# Side-chain changes in a minibinder against the YcgL domain-containing protein IDAT_07485

Target sequence: MLCAVYRSPKRADTYLYMAHPADFSLLPETLAKSFGQPQKVMVIALNDERKLARLSIAELKQHLEDPGFYLQLPPQPENLLKKELAK

Starting minibinder, 92 residues: SEQAVKDLLLGLAQNAFEAADNMKEIFNDYVKKGKMTKKAFLQEIKEIQQAIKGIQDDLLEDVKDYPDLAKLREEKYKEIQAAFKEAAKLGQ

Predicted starting complex, target first:
Amino acid sequence: MLCAVYRSPKRADTYLYMAHPADFSLLPETLAKSFGQPQKVMVIALNDERKLARLSIAELKQHLEDPGFYLQLPPQPENLLKKELAK
Amino acid sequence: SEQAVKDLLLGLAQNAFEAADNMKEIFNDYVKKGKMTKKAFLQEIKEIQQAIKGIQDDLLEDVKDYPDLAKLREEKYKEIQAAFKEAAKLGQ
């Protein structure tokens, strides 16, 4: 199956994964508004050999079946925040 | 900051090279097997190139005052175009 990857123009390092072709009606309205105009930056042929940074291909396929998308957010810089609070 | 802009330029280029390589895989797994037309394949490349170009253009203001970064942006843009041109040759 094909997966389309969209970048958010409004939210830094925020990516949206959807089945190709994408059905954006699957997005909650608040998510769609905060994400902005999707920028299709990649299409991926999903196979068992491909590795993604945060999840397996099987896990991604599950999200693409329900709820119909996977939203990847940037990791929190927890170590930097904890250092500032500890001062 | 200047370093944050540099990181964005390099990250965008890396993502663009991966996107072009993914199109080569799609050619082999879909176009060659009759699951996608060459026309649809070339249209996907065009859409992705346009999106990446738009992101690159947005960085023009961020690099304007840093000549080394403006040069790096131009070099990466040319490398990105070459990568997508190579992938597009498969569908021509």

The effect of each change is inferred from a predicted interface, so structures and outcomes alike are computed rather than measured.

The site centres on the target strand from Q39 to V43. Binder helix 1 rests E18, A19 and N22 against target M42, and I26 against L2 and V43, while its E25 pairs with target R50. Binder helix 2 lays I48 across target K40, V41 and M42, and its E44 and E47 form salt bridges with K40. Each variant is compared with the incumbent, the best design so far.

## The central strand and its flanking charges

The N22L variant's predicted affinity is far below that of the incumbent, here the starting design. Binder N22, in helix 1, lies against target M42 and hydrogen-bonds to R50. Leucine is similar in size but cannot make that bond, a plausible reason why no reliable complex emerges.

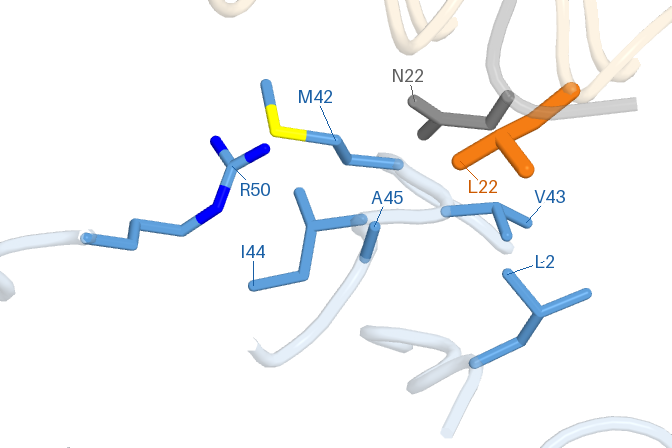
N22L is shown with the old side chain in gray, the new one in orange and target residues, including M42, V43 and R50, in blue. Throughout, dashed lines are the polar contacts of just the one model drawn; the discussion ignores those that don't recur across predictions.

The E47V variant is modelled to bind much worse. Binder E47, in helix 2, pairs with target K40, and with valine the binder's placement becomes uncertain. A short, branched, nonpolar side chain probably reaches the lysine poorly, and it is also less suited to a helix.

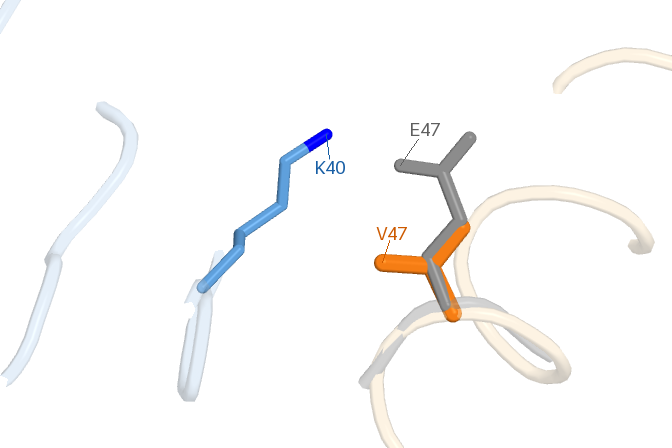
E47V is shown beside target K40, with the variant laid onto the incumbent's pose.

Carrying N22Q, the binder forms a predicted interaction far weaker than the incumbent's. Glutamine keeps the amide but adds a methylene, and no dependable binding mode results. This suggests that length matters as well as polarity beside target M42 and R50.

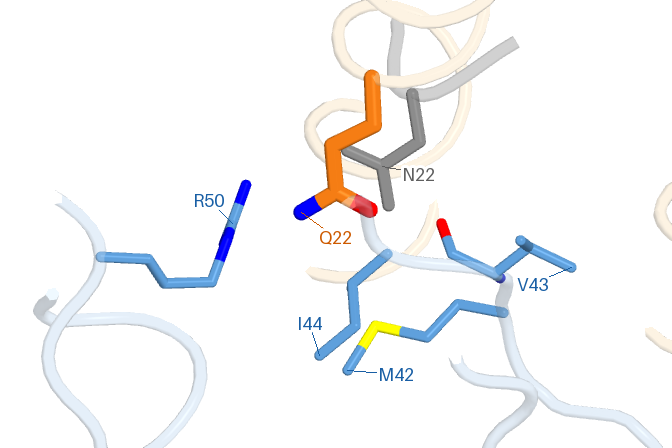
N22Q is shown with target M42, V43, I44 and R50.

Together, N22E and M36N sharply hurt predicted binding. Glutamate could in principle pair with target R50, but it is as long as glutamine, and no contacts can be assigned with confidence. Binder M36, in a loop, only grazes target L2, and its share of the loss cannot be separated.

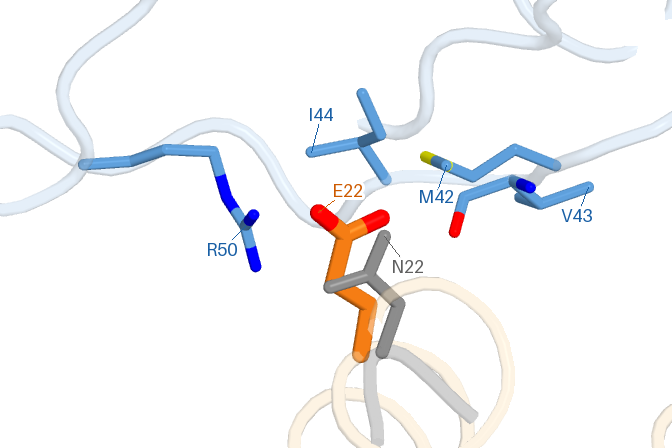
N22E is shown near target M42 and R50, with the variant laid onto the incumbent's pose.

With M36V and I48L, the binder is expected to bind much less tightly. Binder I48 covers target K40, V41 and M42, and leucine's different branching may spoil that fit. The variant has no trustworthy placement, however, and the loop change could also contribute.

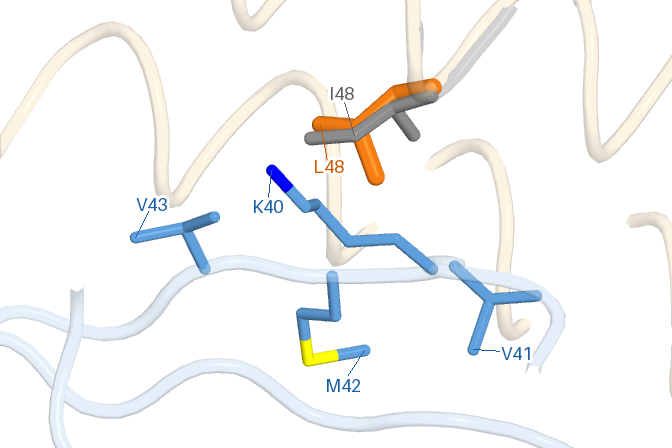
I48L is shown against target K40 to V43, with the variant laid onto the incumbent's pose.

The E47D variant's computed affinity is far lower than the incumbent's. Aspartate keeps the charge that pairs with target K40 but holds it on a shorter arm, and the complex is poorly defined. Negative charge alone appears insufficient here.

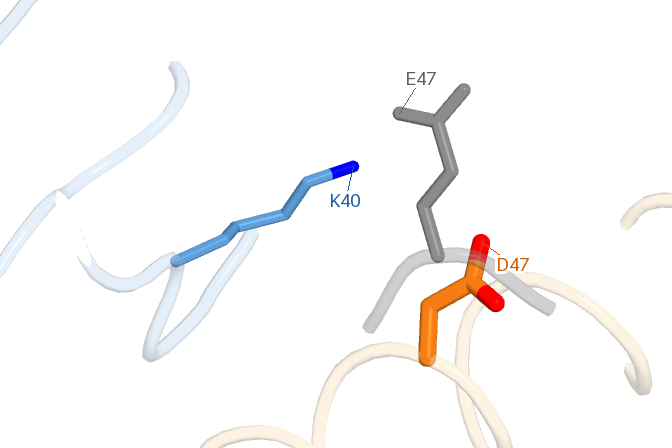
E47D is shown beside target K40.

The N22F variant is predicted to bind much worse. A bulky ring replaces the small amide that bonds to target R50, and no clear docking arrangement remains. Although neighbouring target M42 is hydrophobic, the position seems to call for something compact and polar.

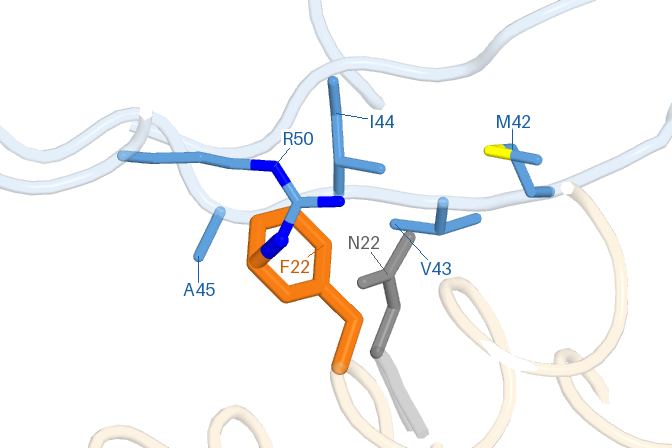
N22F is shown with target L2, M42 to A45 and R50.

Carrying A51Y, the binder makes a far weaker modelled interaction. Binder A51 sits against target Q39, where helix 2 runs close to the strand. Tyrosine may be too large for that gap, though the variant's position is too uncertain to confirm a clash.

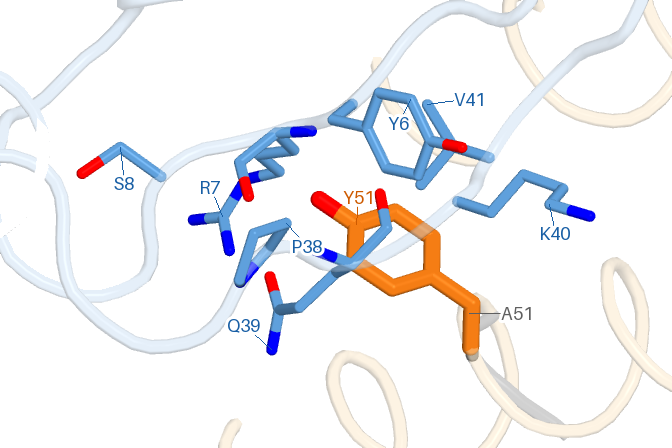
A51Y is shown near target R7 and Q39 to V41, with the variant laid onto the incumbent's pose.

## Helix 1 and the target's N-terminus

The paired changes N22F and Y30I greatly hurt predicted binding. Binder Y30 leans on target L2 and hydrogen-bonds to the backbone of M1, a bond that isoleucine's side chain cannot make. No reliable complex emerges, but N22F does this alone, so the effect of Y30I is unresolved.

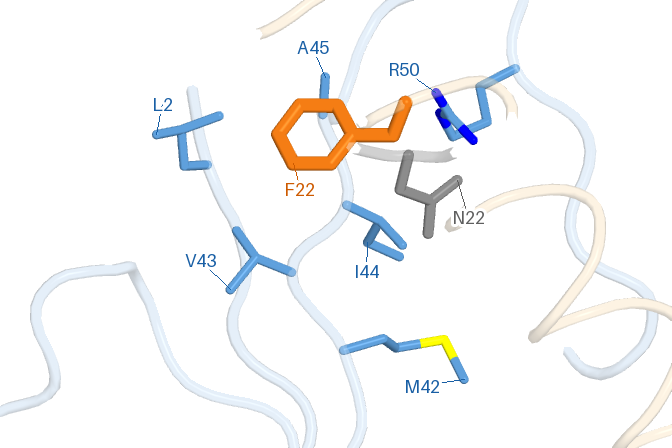
N22F, from the double variant, is shown near target L2, M42 and R50.

With Y30R, the binder is expected to bind far less tightly. A flexible cation replaces the ring beside target M1 and L2, leaving no convincing placement. Arginine may fit this edge poorly, but there are no dependable new contacts to show why. The starting design remains the incumbent.

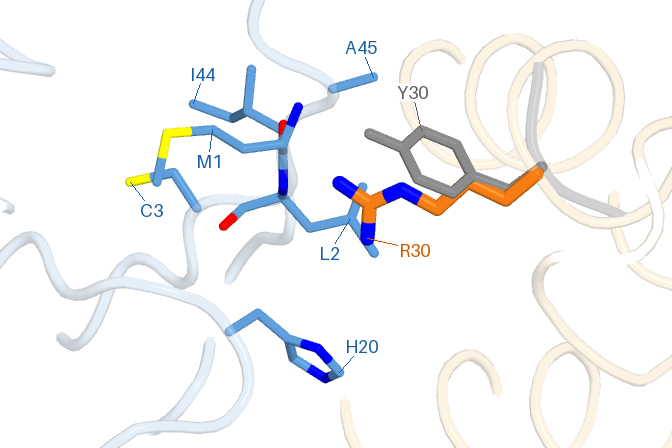
Y30R is shown near target M1, L2 and H20, with the variant laid onto the incumbent's pose.

## The polar rim at target R7, D13 and H20

The I55E variant's predicted affinity is higher than the incumbent's. Binder I55, in helix 2, touches target R7 and Q39. Glutamate gives up Q39 but stays against R7 and adds a salt bridge, apparently a better match for the arginine. Binder D58 also gains a salt bridge to R7, and binder N22 a hydrogen bond to the backbone of target V43. I55E is carried forward.

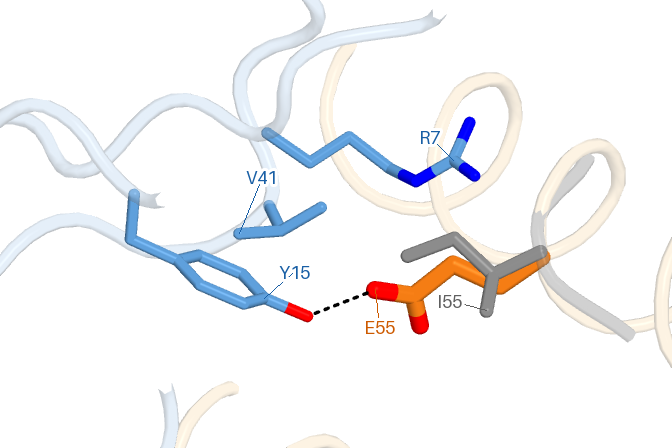
I55E is shown with target R7, Y15 and V41, with the old binder laid onto the new pose.

The E44D variant is modelled to bind better than this new incumbent. In helix 2, aspartate preserves glutamate's hydrogen bond and packing with target H20 and its salt bridge to K40, and adds contact with V43. The shorter side chain may let the helix sit more snugly. E44D is retained.

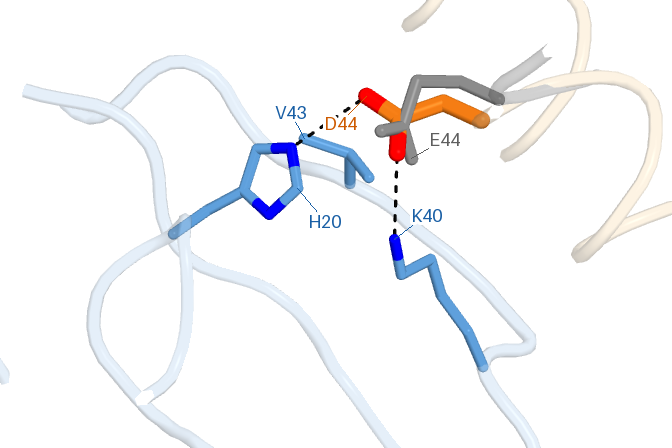
E44D is shown with target H20, K40 and V43.

Carrying L12K and A51G, the binder forms a stronger predicted interaction. In helix 1, L12 only brushes target Y15, whereas K12 makes a salt bridge with target D13. Binder A51 by now rests on target Q39 and V41, and glycine leaves only glancing contact there.

Elsewhere, binder V5 gains packing against E84 and L85 of a target helix, and binder L8 against L81. Binder D44 loses its contact with target V43, and E55 its salt bridge to R7. The new charge pair and the extra room near the strand could each help, so neither change takes sole credit. Both enter the incumbent.

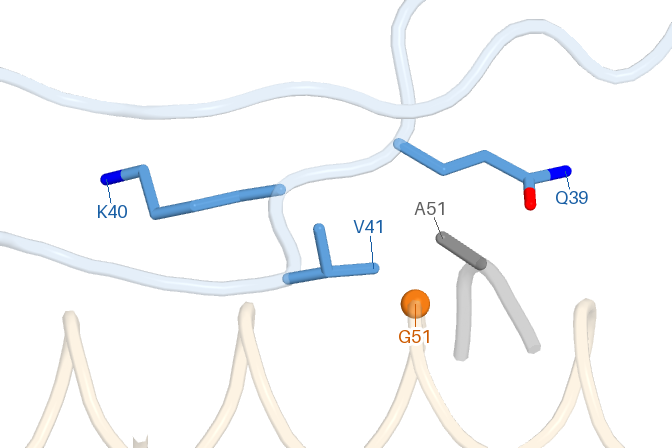
A51G is shown against target Q39, K40 and V41.

## The binding faces of helices 1 and 2

Together, N22S and Y30K are roughly neutral for predicted binding. Serine keeps the hydrogen bond to the backbone of target V43 but not the one to R50, and lysine keeps the contact with target L2 but not the bond to M1. Binder K12 gains a hydrogen bond to target Y15 and binder I48 gains packing on V43, while the recently added contacts of binder V5 and L8 disappear.

Serine fits the apparent preference for a small polar residue at position 22. The contacts do not explain why lysine is tolerated at 30 when arginine is not, though the surrounding sequence now differs. Neither change is kept.

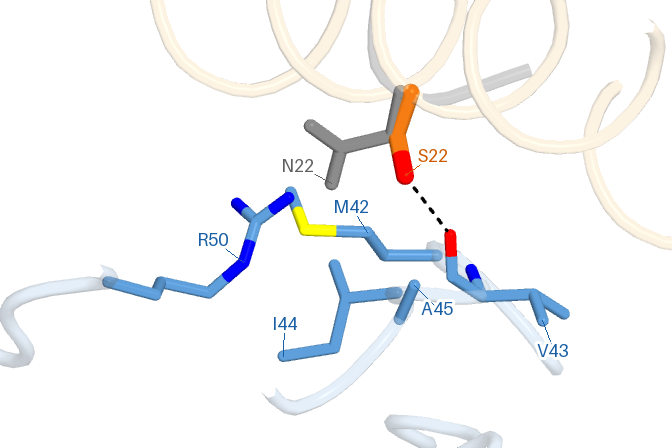
N22S is shown with target M42 to A45 and R50.

With E47H, the binder is expected to bind about as tightly as the incumbent. Histidine loses the salt bridge to target K40 but still lies against it. Set beside valine and aspartate, this suggests that reaching the lysine matters more than charge, although those variants belong to an earlier background. E47 stays.

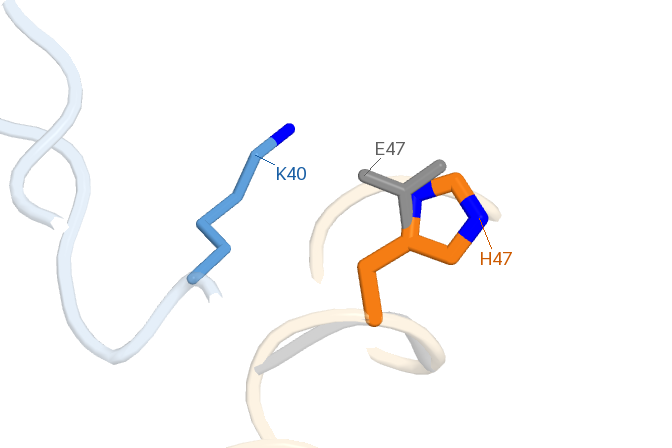
E47H is shown beside target K40.

The V5A variant's computed affinity is about the same as the incumbent's. Near the start of helix 1, alanine gives up valine's contacts with target E84 and L85, and binder L8 and L9 also lose their hold on that helix. Binder K12 and E55 gain hydrogen bonds to target Y15, which may compensate. V5 is retained.

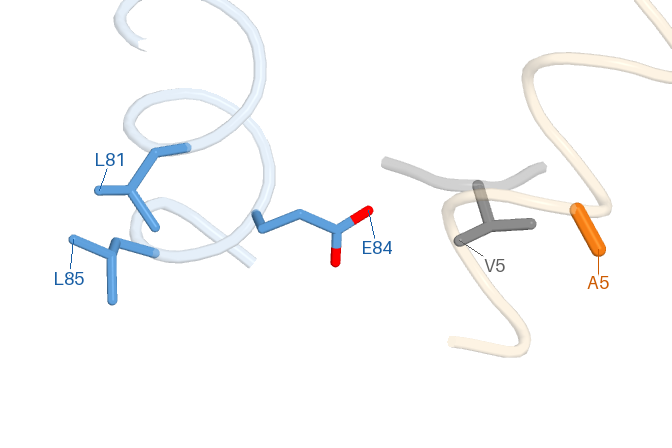
V5A is shown with target L81, E84 and L85.

The I26L variant is predicted to bind about equally well. Leucine in helix 1 meets target L2 and V43 just as isoleucine does, so this hydrophobic patch seems to accept either shape. The incumbent is unchanged.

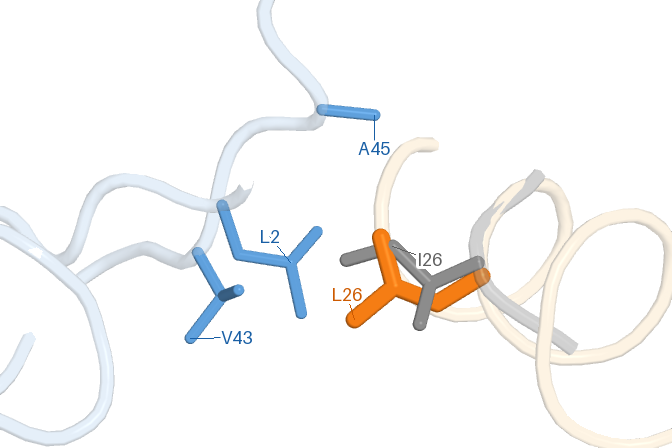
I26L is shown with target L2, V43 and A45.

Carrying Q49M and G51N, the binder forms a modelled interaction that roughly matches the incumbent's. In helix 2, neither glutamine nor methionine at 49 makes lasting contact with the target. Where glycine only skims the strand, asparagine settles against target Q39 and K40 and hydrogen-bonds to the K40 backbone. These added contacts bring no evident net gain, and neither change is adopted.

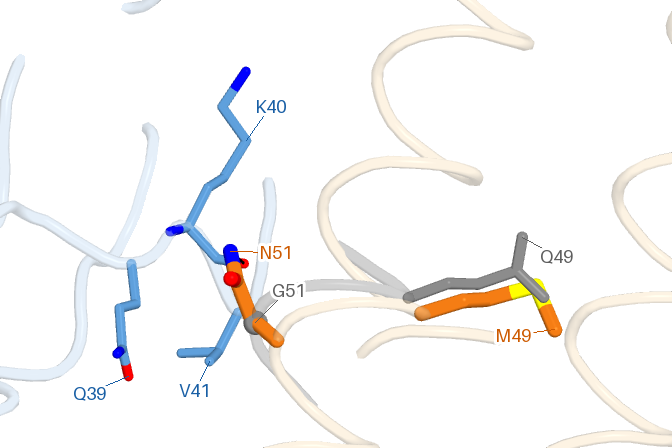
G51N and Q49M are shown with target Q39, K40 and V41.

## The whole interface

The best design overall carries L12K, E44D, A51G and I55E. Its interface is predicted with confidence, and it is expected to bind far better than the starting design.

Final sequence: SEQAVKDLLLGKAQNAFEAADNMKEIFNDYVKKGKMTKKAFLQDIKEIQQGIKGEQDDLLEDVKDYPDLAKLREEKYKEIQAAFKEAAKLGQ

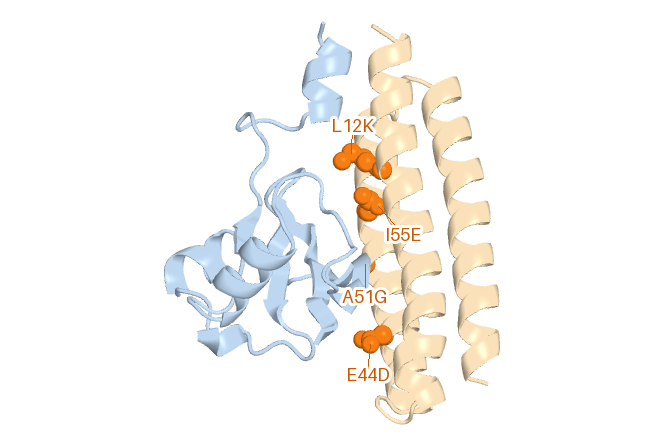
The final complex is shown with the target in pale blue, the binder in pale orange and the side chains that differ from the start as orange spheres.

The predictions favor a binder that covers the target's central strand and L2 with hydrophobic side chains: A19, I48, and isoleucine or leucine at 26. Around that core they favor complementary charges, with binder D44 at target H20 and K40, E55 and D58 near R7, and E18 and E25 at R50. Binder K12 opposite target D13 fits this pattern, though its benefit is seen only together with A51G. Packing from binder V5, L8 and L9 onto the target helix appears replaceable.

Binder position 22 is best kept small and polar, and position 47 long enough to lie along target K40, as glutamate or histidine does. Position 51 accommodates glycine, alanine or asparagine. Tyrosine suits position 30, with lysine tolerated alongside N22S. The predictions argue against nonpolar or longer residues at 22, valine or aspartate at 47, arginine at 30, and a ring as bulky as tyrosine at 51.